# A minibinder at the loops of a DUF3833 protein

A phenylalanine sits in a loop between a lysine and a glycine, offering an aromatic ring right beside a positive charge. It marks one part of a site on a DUF3833 domain-containing protein from Alphaproteobacteria, the target of the 84-residue helical minibinder examined here. All structures and binding outcomes below are computed predictions rather than measurements.

Target sequence: MAPDGNLNSLVFNDKPFDPVCFFDGNFTAHGMFVDRFGQVQKRFLIDISCDSADEQTTMHEKFTYDDGMTEARSWTIVKHSDNRYTAHTPDVVGQGTGHVDGAVFKLKYDFLLTLYNRRVKVHFDDVMVRQTDTTILNRARVSKFGLLLGEVFITFSRTV

Starting binder: SEEEELKEDEEEFKQVALILLKQAYKLFVSENPESANLSFAERTQHAFDKVLEVLKNAKEQHQDKFIKFVEKNEKEIKDEFMAQ

The predicted pose of the binder on its target:
Amino acid sequence: MAPDGNLNSLVFNDKPFDPVCFFDGNFTAHGMFVDRFGQVQKRFLIDISCDSADEQTTMHEKFTYDDGMTEARSWTIVKHSDNRYTAHTPDVVGQGTGHVDGAVFKLKYDFLLTLYNRRVKVHFDDVMVRQTDTTILNRARVSKFGLLLGEVFITFSRTV
Amino acid sequence: SEEEELKEDEEEFKQVALILLKQAYKLFVSENPESANLSFAERTQHAFDKVLEVLKNAKEQHQDKFIKFVEKNEKEIKDEFMAQ
Repeated sequence: MAPDGNLNSLVFNDKPFDPVCFFDGNFTAHGMFVDRFGQVQKRFLIDISCDSADEQTTMHEKFTYDDGMTEARSWTIVKHSDNRYTAHTPDVVGQGTGHVDGAVFKLKYDFLLTLYNRRVKVHFDDVMVRQTDTTILNRARVSKFGLLLGEVFITFSRTV
Repeated sequence: SEEEELKEDEEEFKQVALILLKQAYKLFVSENPESANLSFAERTQHAFDKVLEVLKNAKEQHQDKFIKFVEKNEKEIKDEFMAQ
């Protein structure tokens, strides 16, 4: 019998969120892309392995999309102070800048995104909210020329 | 050069317009099952009109150059969309 969640998994963690500390070990994630008109265009699953050390974490993500395609991506997130971070992955233009306030981590970056087979430099306004010791809710807004192109919603759950 | 920058800007304008047109097209078809009776060109025109509506409603948040590009290049954008 697989272990079930416990009462602690239903308790909010209100301590300041430290993504570099938190993202160590393995996670699974479930997500969707919703276009500007509210239509769900794509769903995806992510297998995640994180290696945290020396004030940074490297997140290795393996995506499986609902059309069967797969993609791999690695993020490096670096902690510079109690509330200031940078992040980078291939396709980010420059560096992403991140800030923490309470349980909320906000990350902003420009990204070379492929959307409907078109490659466009877009702006991501990404918000991660640590819910519990094991879970995160994440919403990113994707825009260009000040116009919303869509939103990404992701849940993260720690595994082993 | 200035000419190369303008061409790159206009290419990016076109790609964003095509993304918006694709989203508007999918919306129109989803909301209007009877649209199956329309031609592809007619459905595309409805979608393009929706893109223009979106751009008009968000005018303070957009570059005038992008809006003007979409308005001036309707035929090119629709033709490229329809050729896919």

That ring is the target's Phe145. The site also includes the target's aromatic Phe37 and Tyr116, aliphatic Leu115, Val120, Leu147 and Leu149, and basic Arg36, Arg118 and Lys144. The binder meets it mainly through helix 1, with support from helices 3 and 4.

Each design is compared with its parent, the best design so far, beginning with the starting binder. Residues belong to the binder unless assigned to the target.

## 1. E12Y + S30Q

Glu12 in helix 1 forms a salt bridge with target Lys144, while Ser30, farther along, grazes target Gln39. The predicted effect is strongly negative. Tyr12 lies against target Val120, Lys144 and Phe145, and Gln30 remains marginal. The added surface probably cannot repay the lost charge pair, although the two mutations are not separated.

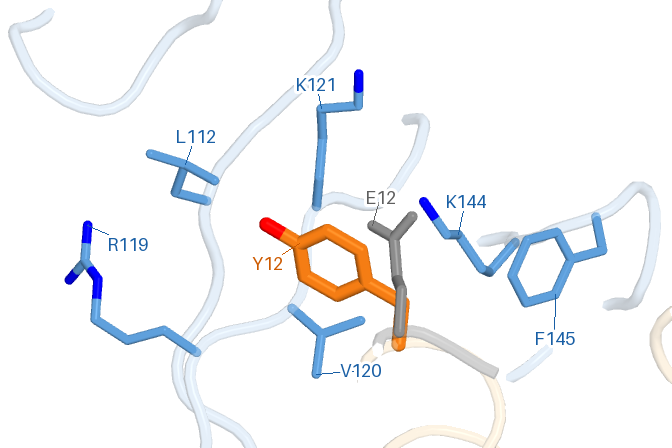
E12Y, with the old side chain in gray, the new one in orange and target residues, including Val120, Lys144 and Phe145, in blue. Only one of the repeated predictions is pictured each time, with dashes for its possible hydrogen bonds; the discussion ignores those that don't recur across predictions.

## 2. Q23S + H62W

Gln23 in helix 1 rests among target Asp35, Phe37 and Tyr116 and hydrogen-bonds to the backbone of target Leu149. The loop residue His62 skims target Phe145. Predicted affinity is much lower. Ser23 bonds to target Asp35 but no longer reaches target Tyr116 or Leu149, while Trp62 meets target Leu147. Serine may be too short to span this region.

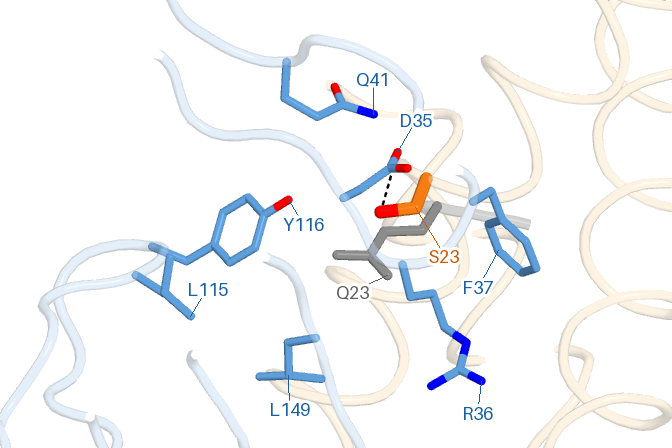
Q23S among target Asp35, Phe37, Tyr116 and Leu149.

## 3. I19P + L55F

Ile19 in helix 1 nestles against target Leu115, Tyr116, Arg118 and Val120; Leu55 in helix 3 contacts target Leu147. This design is expected to be a far weaker binder. Pro19 retains only target Tyr116, though Phe55 adds target Arg36. Proline offers less nonpolar reach and lacks the amide hydrogen a helix uses, making it a plausible cause.

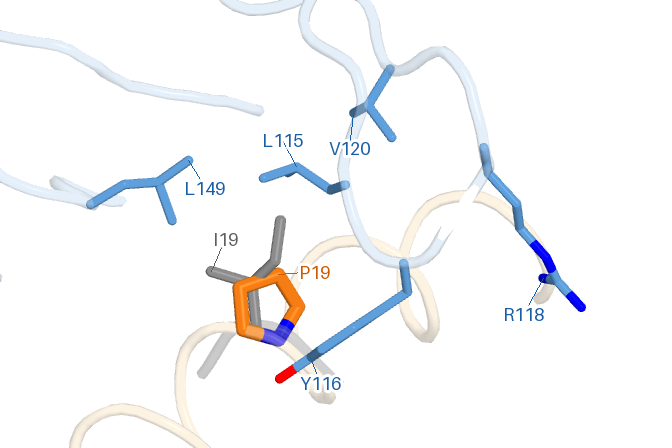
I19P beside target Leu115, Tyr116, Arg118 and Val120.

## 4. Q15E + A24L + Q61I

In helix 1, Gln15 hydrogen-bonds to target Arg118 and Ala24 touches target Phe37. Gln61, in a loop, has no lasting partner. The combination is predicted to be harmless, but brings no gain and is not kept. Glu15 makes a salt bridge with the same arginine, Leu24 stays on the same ring, and Ile61 hardly engages. Mostly, existing contacts seem to be exchanged for equivalent ones.

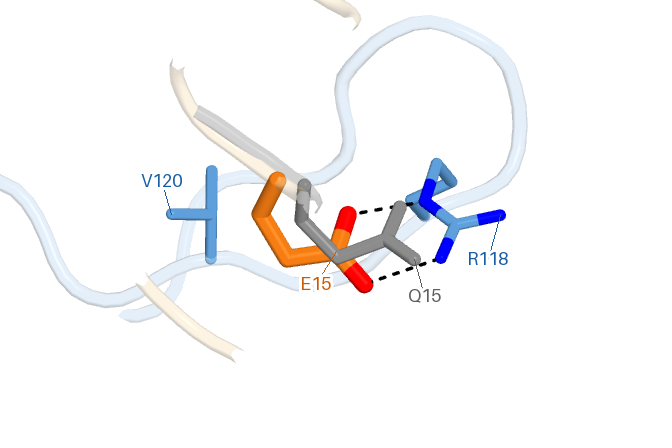
Q15E near target Arg118 and Val120.

## 5. L18E + K50W

Leu18 in helix 1 leans on target Arg118, and Lys50 in helix 3 on target Phe37. Together the mutations are predicted to be very harmful. Trp50 keeps the ring contact. Glu18 pairs with the arginine, but Glu80 loses its own salt bridge there. The new charge pair may merely displace an old one at the cost of nonpolar contact; the bulky tryptophan could also contribute.

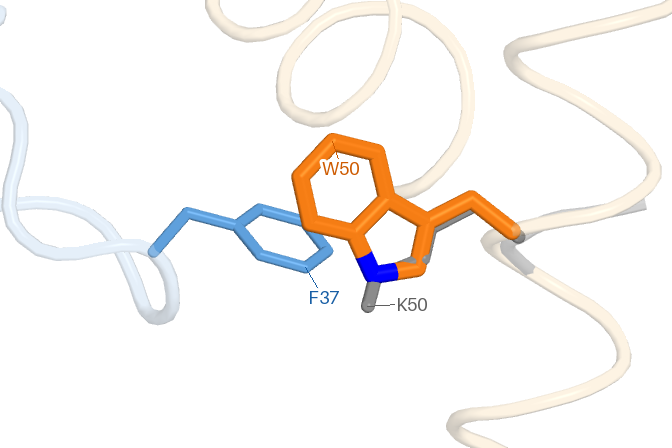
K50W next to target Phe37.

## 6. E12I + L55V + H62N

In the parent, Glu12 pairs with target Lys144, Leu55 meets target Leu147, and His62 brushes target Phe145. Predicted affinity falls sharply. Ile12 contacts target Phe145 in place of the lysine, Val55 scarcely reaches its partner, and Asn62 has none. Loss of the salt bridge and thinner packing are both reasonable explanations.

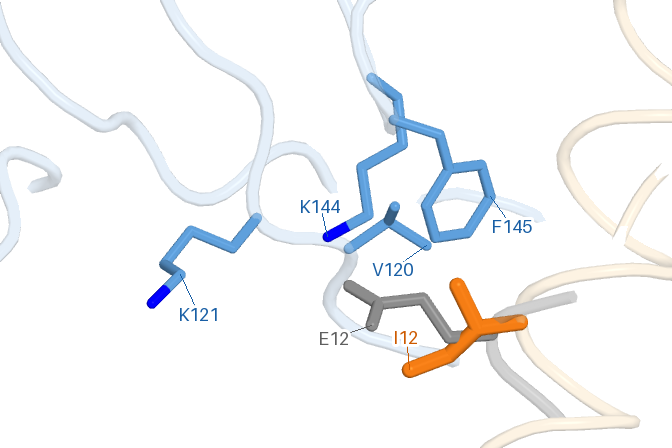
E12I with target Val120, Lys144 and Phe145.

## 7. E12I + Q15Y + E80Y

These mutations replace polar partners of basic residues: Glu12 at target Lys144, and Gln15 and the helix 4 residue Glu80 at target Arg118. A weaker binder is expected. Ile12 again meets target Phe145, both tyrosines reach target Tyr116, and Tyr15 also covers target Arg118 and Val120. Extra packing apparently does not make up for removing the salt bridges.

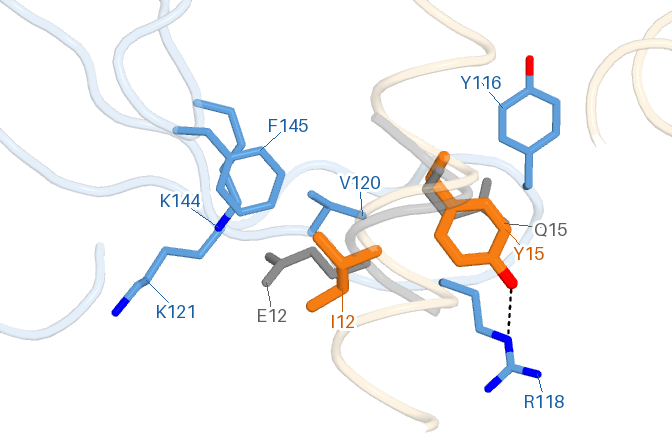
Q15Y and E12I near target Tyr116, Arg118, Lys144 and Phe145.

## 8. D9L + K26R

Asp9, early in helix 1, makes no persistent contact, while Lys26 hydrogen-bonds to target Gln41. The predicted effect is positive, and this design becomes the parent. Leu9 settles against target Phe145, and Arg26 preserves the hydrogen bond. Covering the ring with a nonpolar side chain is an appealing explanation, but neither mutation is tested alone.

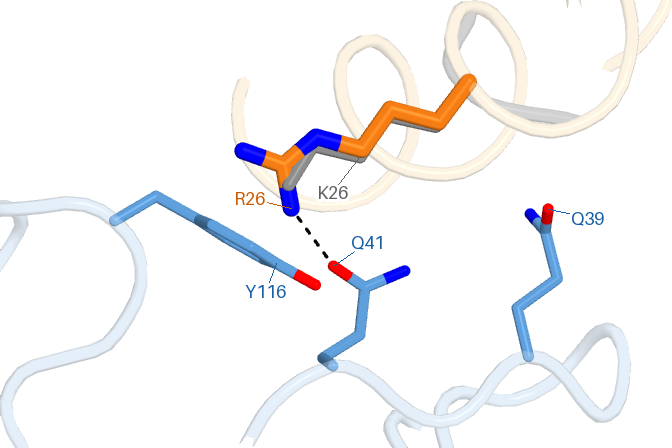
K26R beside target Gln39, Gln41 and Tyr116.

## 9. Q23M + S30A

In this parent, Gln23 hydrogen-bonds to target Tyr116 as well as the backbone of target Leu149, and Ser30 bonds to target Gln39. Predicted affinity is about the same, so the parent stays. Those bonds disappear, but Met23 fits among target Phe33, Asp35, Phe37, Tyr116 and Leu149. A long, flexible side chain can apparently replace polar bonding here with broader packing.

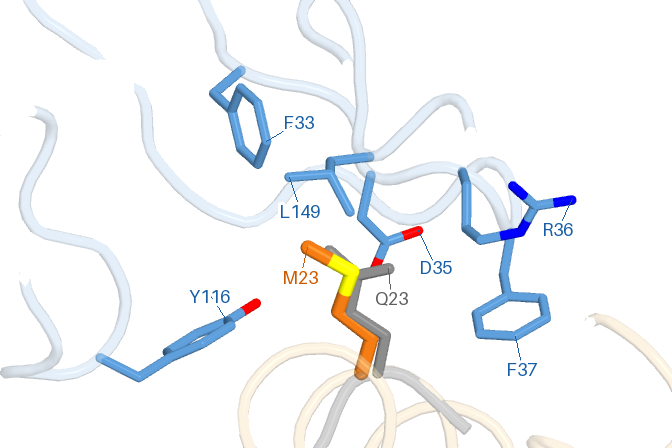
Q23M among target Phe33, Asp35, Phe37, Tyr116 and Leu149.

## 10. Q23H + Q63F + E80S

Besides Gln23 and its hydrogen bonds, this design alters helix 4, where Gln63 bonds to the backbone of target Phe145 and Glu80 pairs with target Arg118. The set is predicted to be harmful. His23 keeps the bond to target Tyr116 but loses target Leu149, Phe63 meets target Phe145 and Leu147, and Ser80 disengages. The missing salt bridge or histidine's different fit may be responsible.

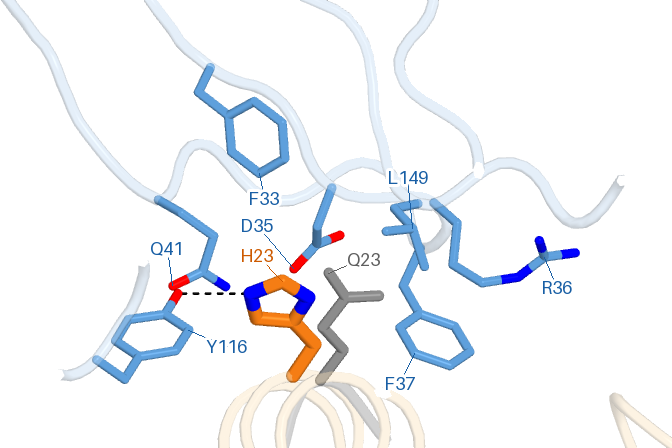
Q23H with target Asp35, Phe37, Gln41, Tyr116 and Leu149.

## 11. V54E + Q84E

Val54 in helix 3 lies against target Arg36 and Phe37, and the terminal Gln84 hydrogen-bonds to target Arg118. The predicted effect is neutral, and the parent is retained. Each glutamate forms a salt bridge with its neighboring arginine, while Leu20 leaves target Leu147 and Leu149 for target Arg36. Lost nonpolar contact and the cost of desolvating charges may cancel the gain.

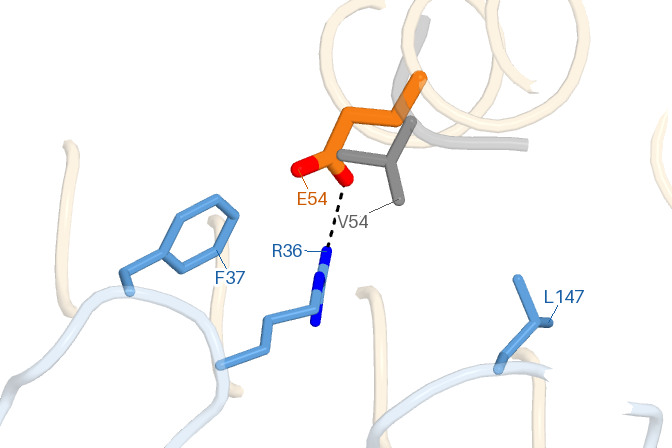
V54E near target Arg36, Phe37 and Leu147.

## 12. I19Q + L55F

Ile19 occupies the patch formed by target Leu115, Tyr116, Arg118 and Val120, whereas Leu55 now only grazes target Leu147. Predicted affinity is lower. Phe55 makes fuller contact with that leucine, but Gln19 holds only target Leu115. Glutamine suits a helix, so the patch seems to need nonpolar bulk too. Both replacements of Ile19 come with L55F, however, which leaves the cause uncertain.

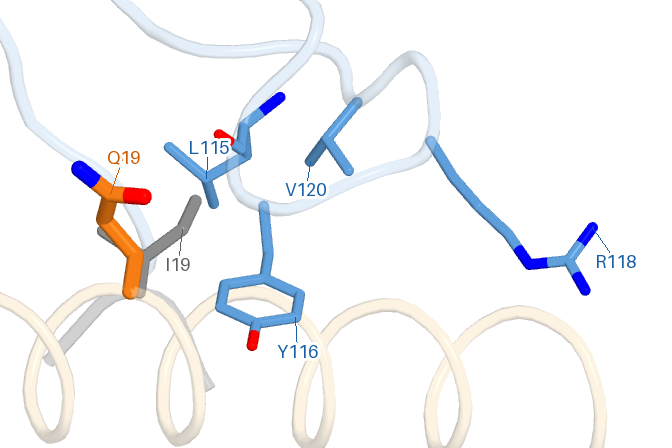
I19Q beside target Leu115, Tyr116, Arg118 and Val120.

## 13. F13L + R26Y + E60F

Phe13 in helix 1 touches target Phe145, Arg26 bonds to target Gln41, and the loop residue Glu60 has no regular partner. This design is expected to be a stronger binder and becomes the parent. Leu13 and Tyr26 rest against their predecessors' partners. Phe60 spreads over target Phe145, Gly146 and Leu147, and Gln61 gains a backbone-to-backbone hydrogen bond with target Phe145. The closer meeting of the two loops plausibly supplies the gain.

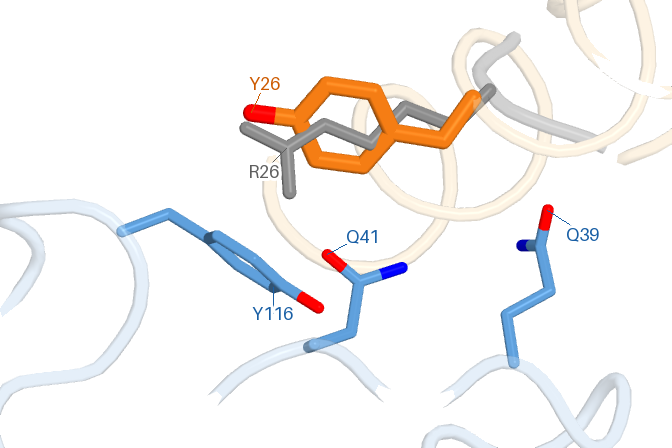
R26Y near target Gln39, Gln41 and Tyr116.

## 14. L13F + Y26R + Q61S

Leu13, on target Phe145, and Tyr26, on target Gln41, revert to their previous identities, while Gln61, also on target Phe145, shrinks. Predicted affinity is essentially unchanged, and the parent stands. Phe13 keeps the ring contact, Arg26 restores its hydrogen bond, and Ser61 preserves the backbone bond. Since the reversions cost nothing evident, E60F is the likeliest source of the preceding gain.

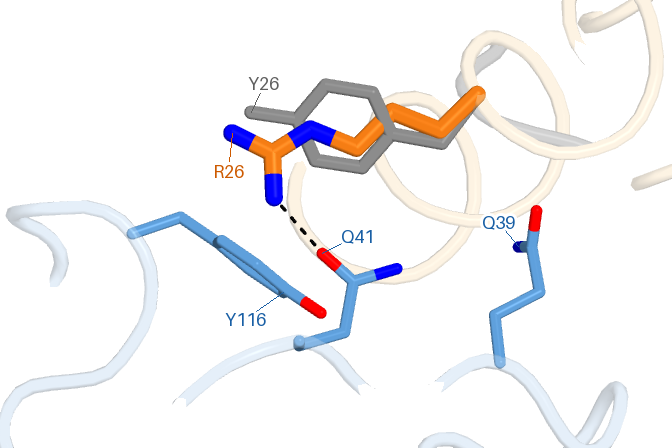
Y26R with target Gln39, Gln41 and Tyr116.

## 15. L13F + L27T

Leu13 contacts target Phe145, and Leu27, late in helix 1, lies across target Phe37 and Gln39. The pair is predicted to be harmless without being helpful, and is not carried forward. Phe13 and Thr27 keep the respective ring contacts. Target Gln39 loses its bonds to positions 23, 27 and 30 but gains Tyr26 and Glu31 as partners, which suggests an adaptable polar region.

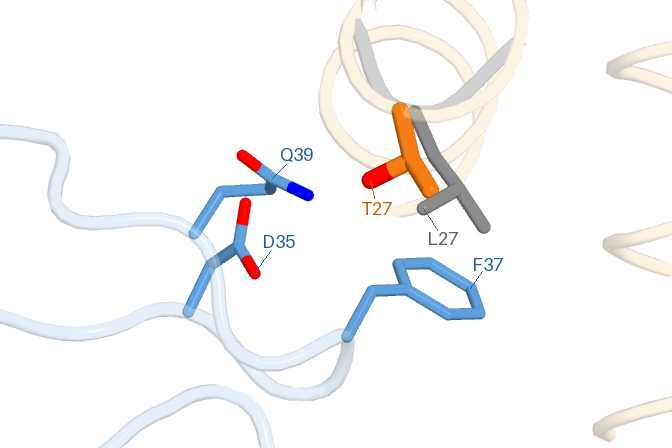
L27T beside target Asp35, Phe37 and Gln39.

## 16. E12D + Q15E + Q23Y

Glu12 pairs with target Lys144, Gln15 bonds to target Arg118, and Gln23 bonds to target Gln39, Tyr116 and Leu149. An equally strong binder is expected, leaving the parent in place. Asp12 keeps the salt bridge, Glu15 bonds to the target backbone from Tyr116 to Arg118, and Tyr23 meets target Phe33, Asp35, Phe37 and Gln41. At position 12, charge seems to matter more than length.

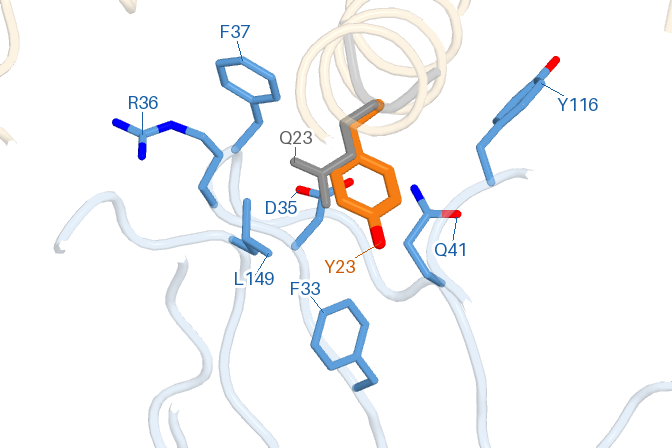
Q23Y among target Phe33, Asp35, Phe37 and Gln41.

## 17. E12R + Y26F

The charge of Glu12, opposite target Lys144, is reversed, and Tyr26, against target Gln41, loses its hydroxyl. The predicted effect is severely negative. No reliable bound arrangement emerges, so contacts cannot explain the result. Repulsion between Arg12 and the target's lysine would fit the other designs at that position, though a contribution from Phe26 cannot be excluded.

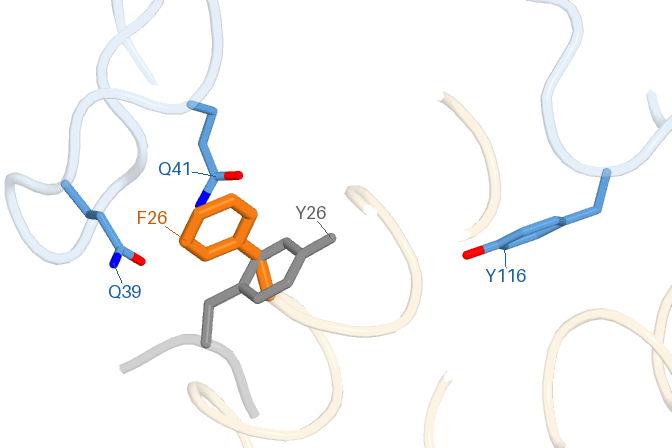
Y26F with target Gln39, Gln41 and Tyr116.

## 18. K22E + F60M

Lys22 in helix 1 lies along target Tyr116, and Phe60 covers target Phe145, Gly146 and Leu147. Predicted affinity holds level, and neither mutation is kept. Glu22 still meets the tyrosine, while Met60 contacts target Phe145 and Leu147. Position 22 appears indifferent to the sign of its charge, and position 60 seems to need nonpolar bulk more than a ring.

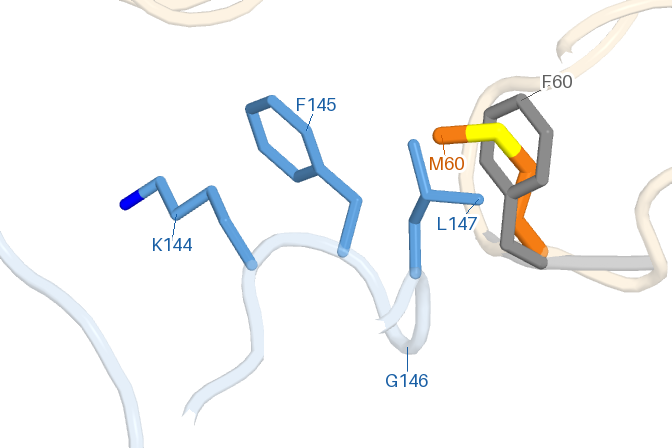
F60M beside target Phe145, Gly146 and Leu147.

## What the target wants from a binder

Design 13 is the best overall. It differs from the start by D9L + F13L + K26Y + E60F, has a confidently modelled interface, and is expected to be a much stronger binder.

Final binder: SEEEELKELEEELKQVALILLKQAYYLFVSENPESANLSFAERTQHAFDKVLEVLKNAKFQHQDKFIKFVEKNEKEIKDEFMAQ

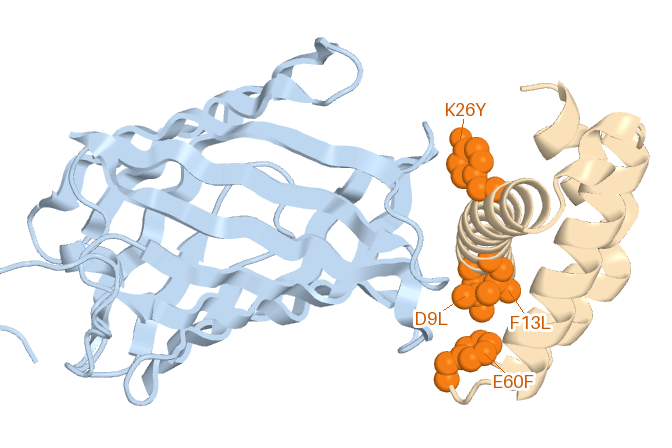
The final complex, with the target in pale blue, the binder in pale orange and side chains that differ from the start as orange spheres.

The predictions favor nonpolar cover for the target loop around Phe145. Leu9 and either leucine or phenylalanine at position 13 supply it from helix 1, and phenylalanine or methionine at position 60 extends it to target Leu147. They also favor acids opposite the target's basic residues: glutamate or aspartate at position 12 for target Lys144, and Glu80 for target Arg118. Further salt bridges bring no evident predicted benefit.

Along the rest of helix 1, the favored designs keep Ile19 on the patch around target Leu115 and Val120, with Leu18 alongside. Position 23 appears to need reach near target Asp35 and Phe37: glutamine, methionine and tyrosine are accommodated, while designs with serine or histidine fare worse. Positions 22, 24, 27 and 61 tolerate the replacements tried.

The predictions argue most consistently against removing or reversing the charge at position 12. They also disfavor designs that lose the Glu80 salt bridge, put proline or glutamine at position 19, resize Leu55, or combine L18E with K50W. Because every design changes several residues, these preferences for individual positions remain inferences.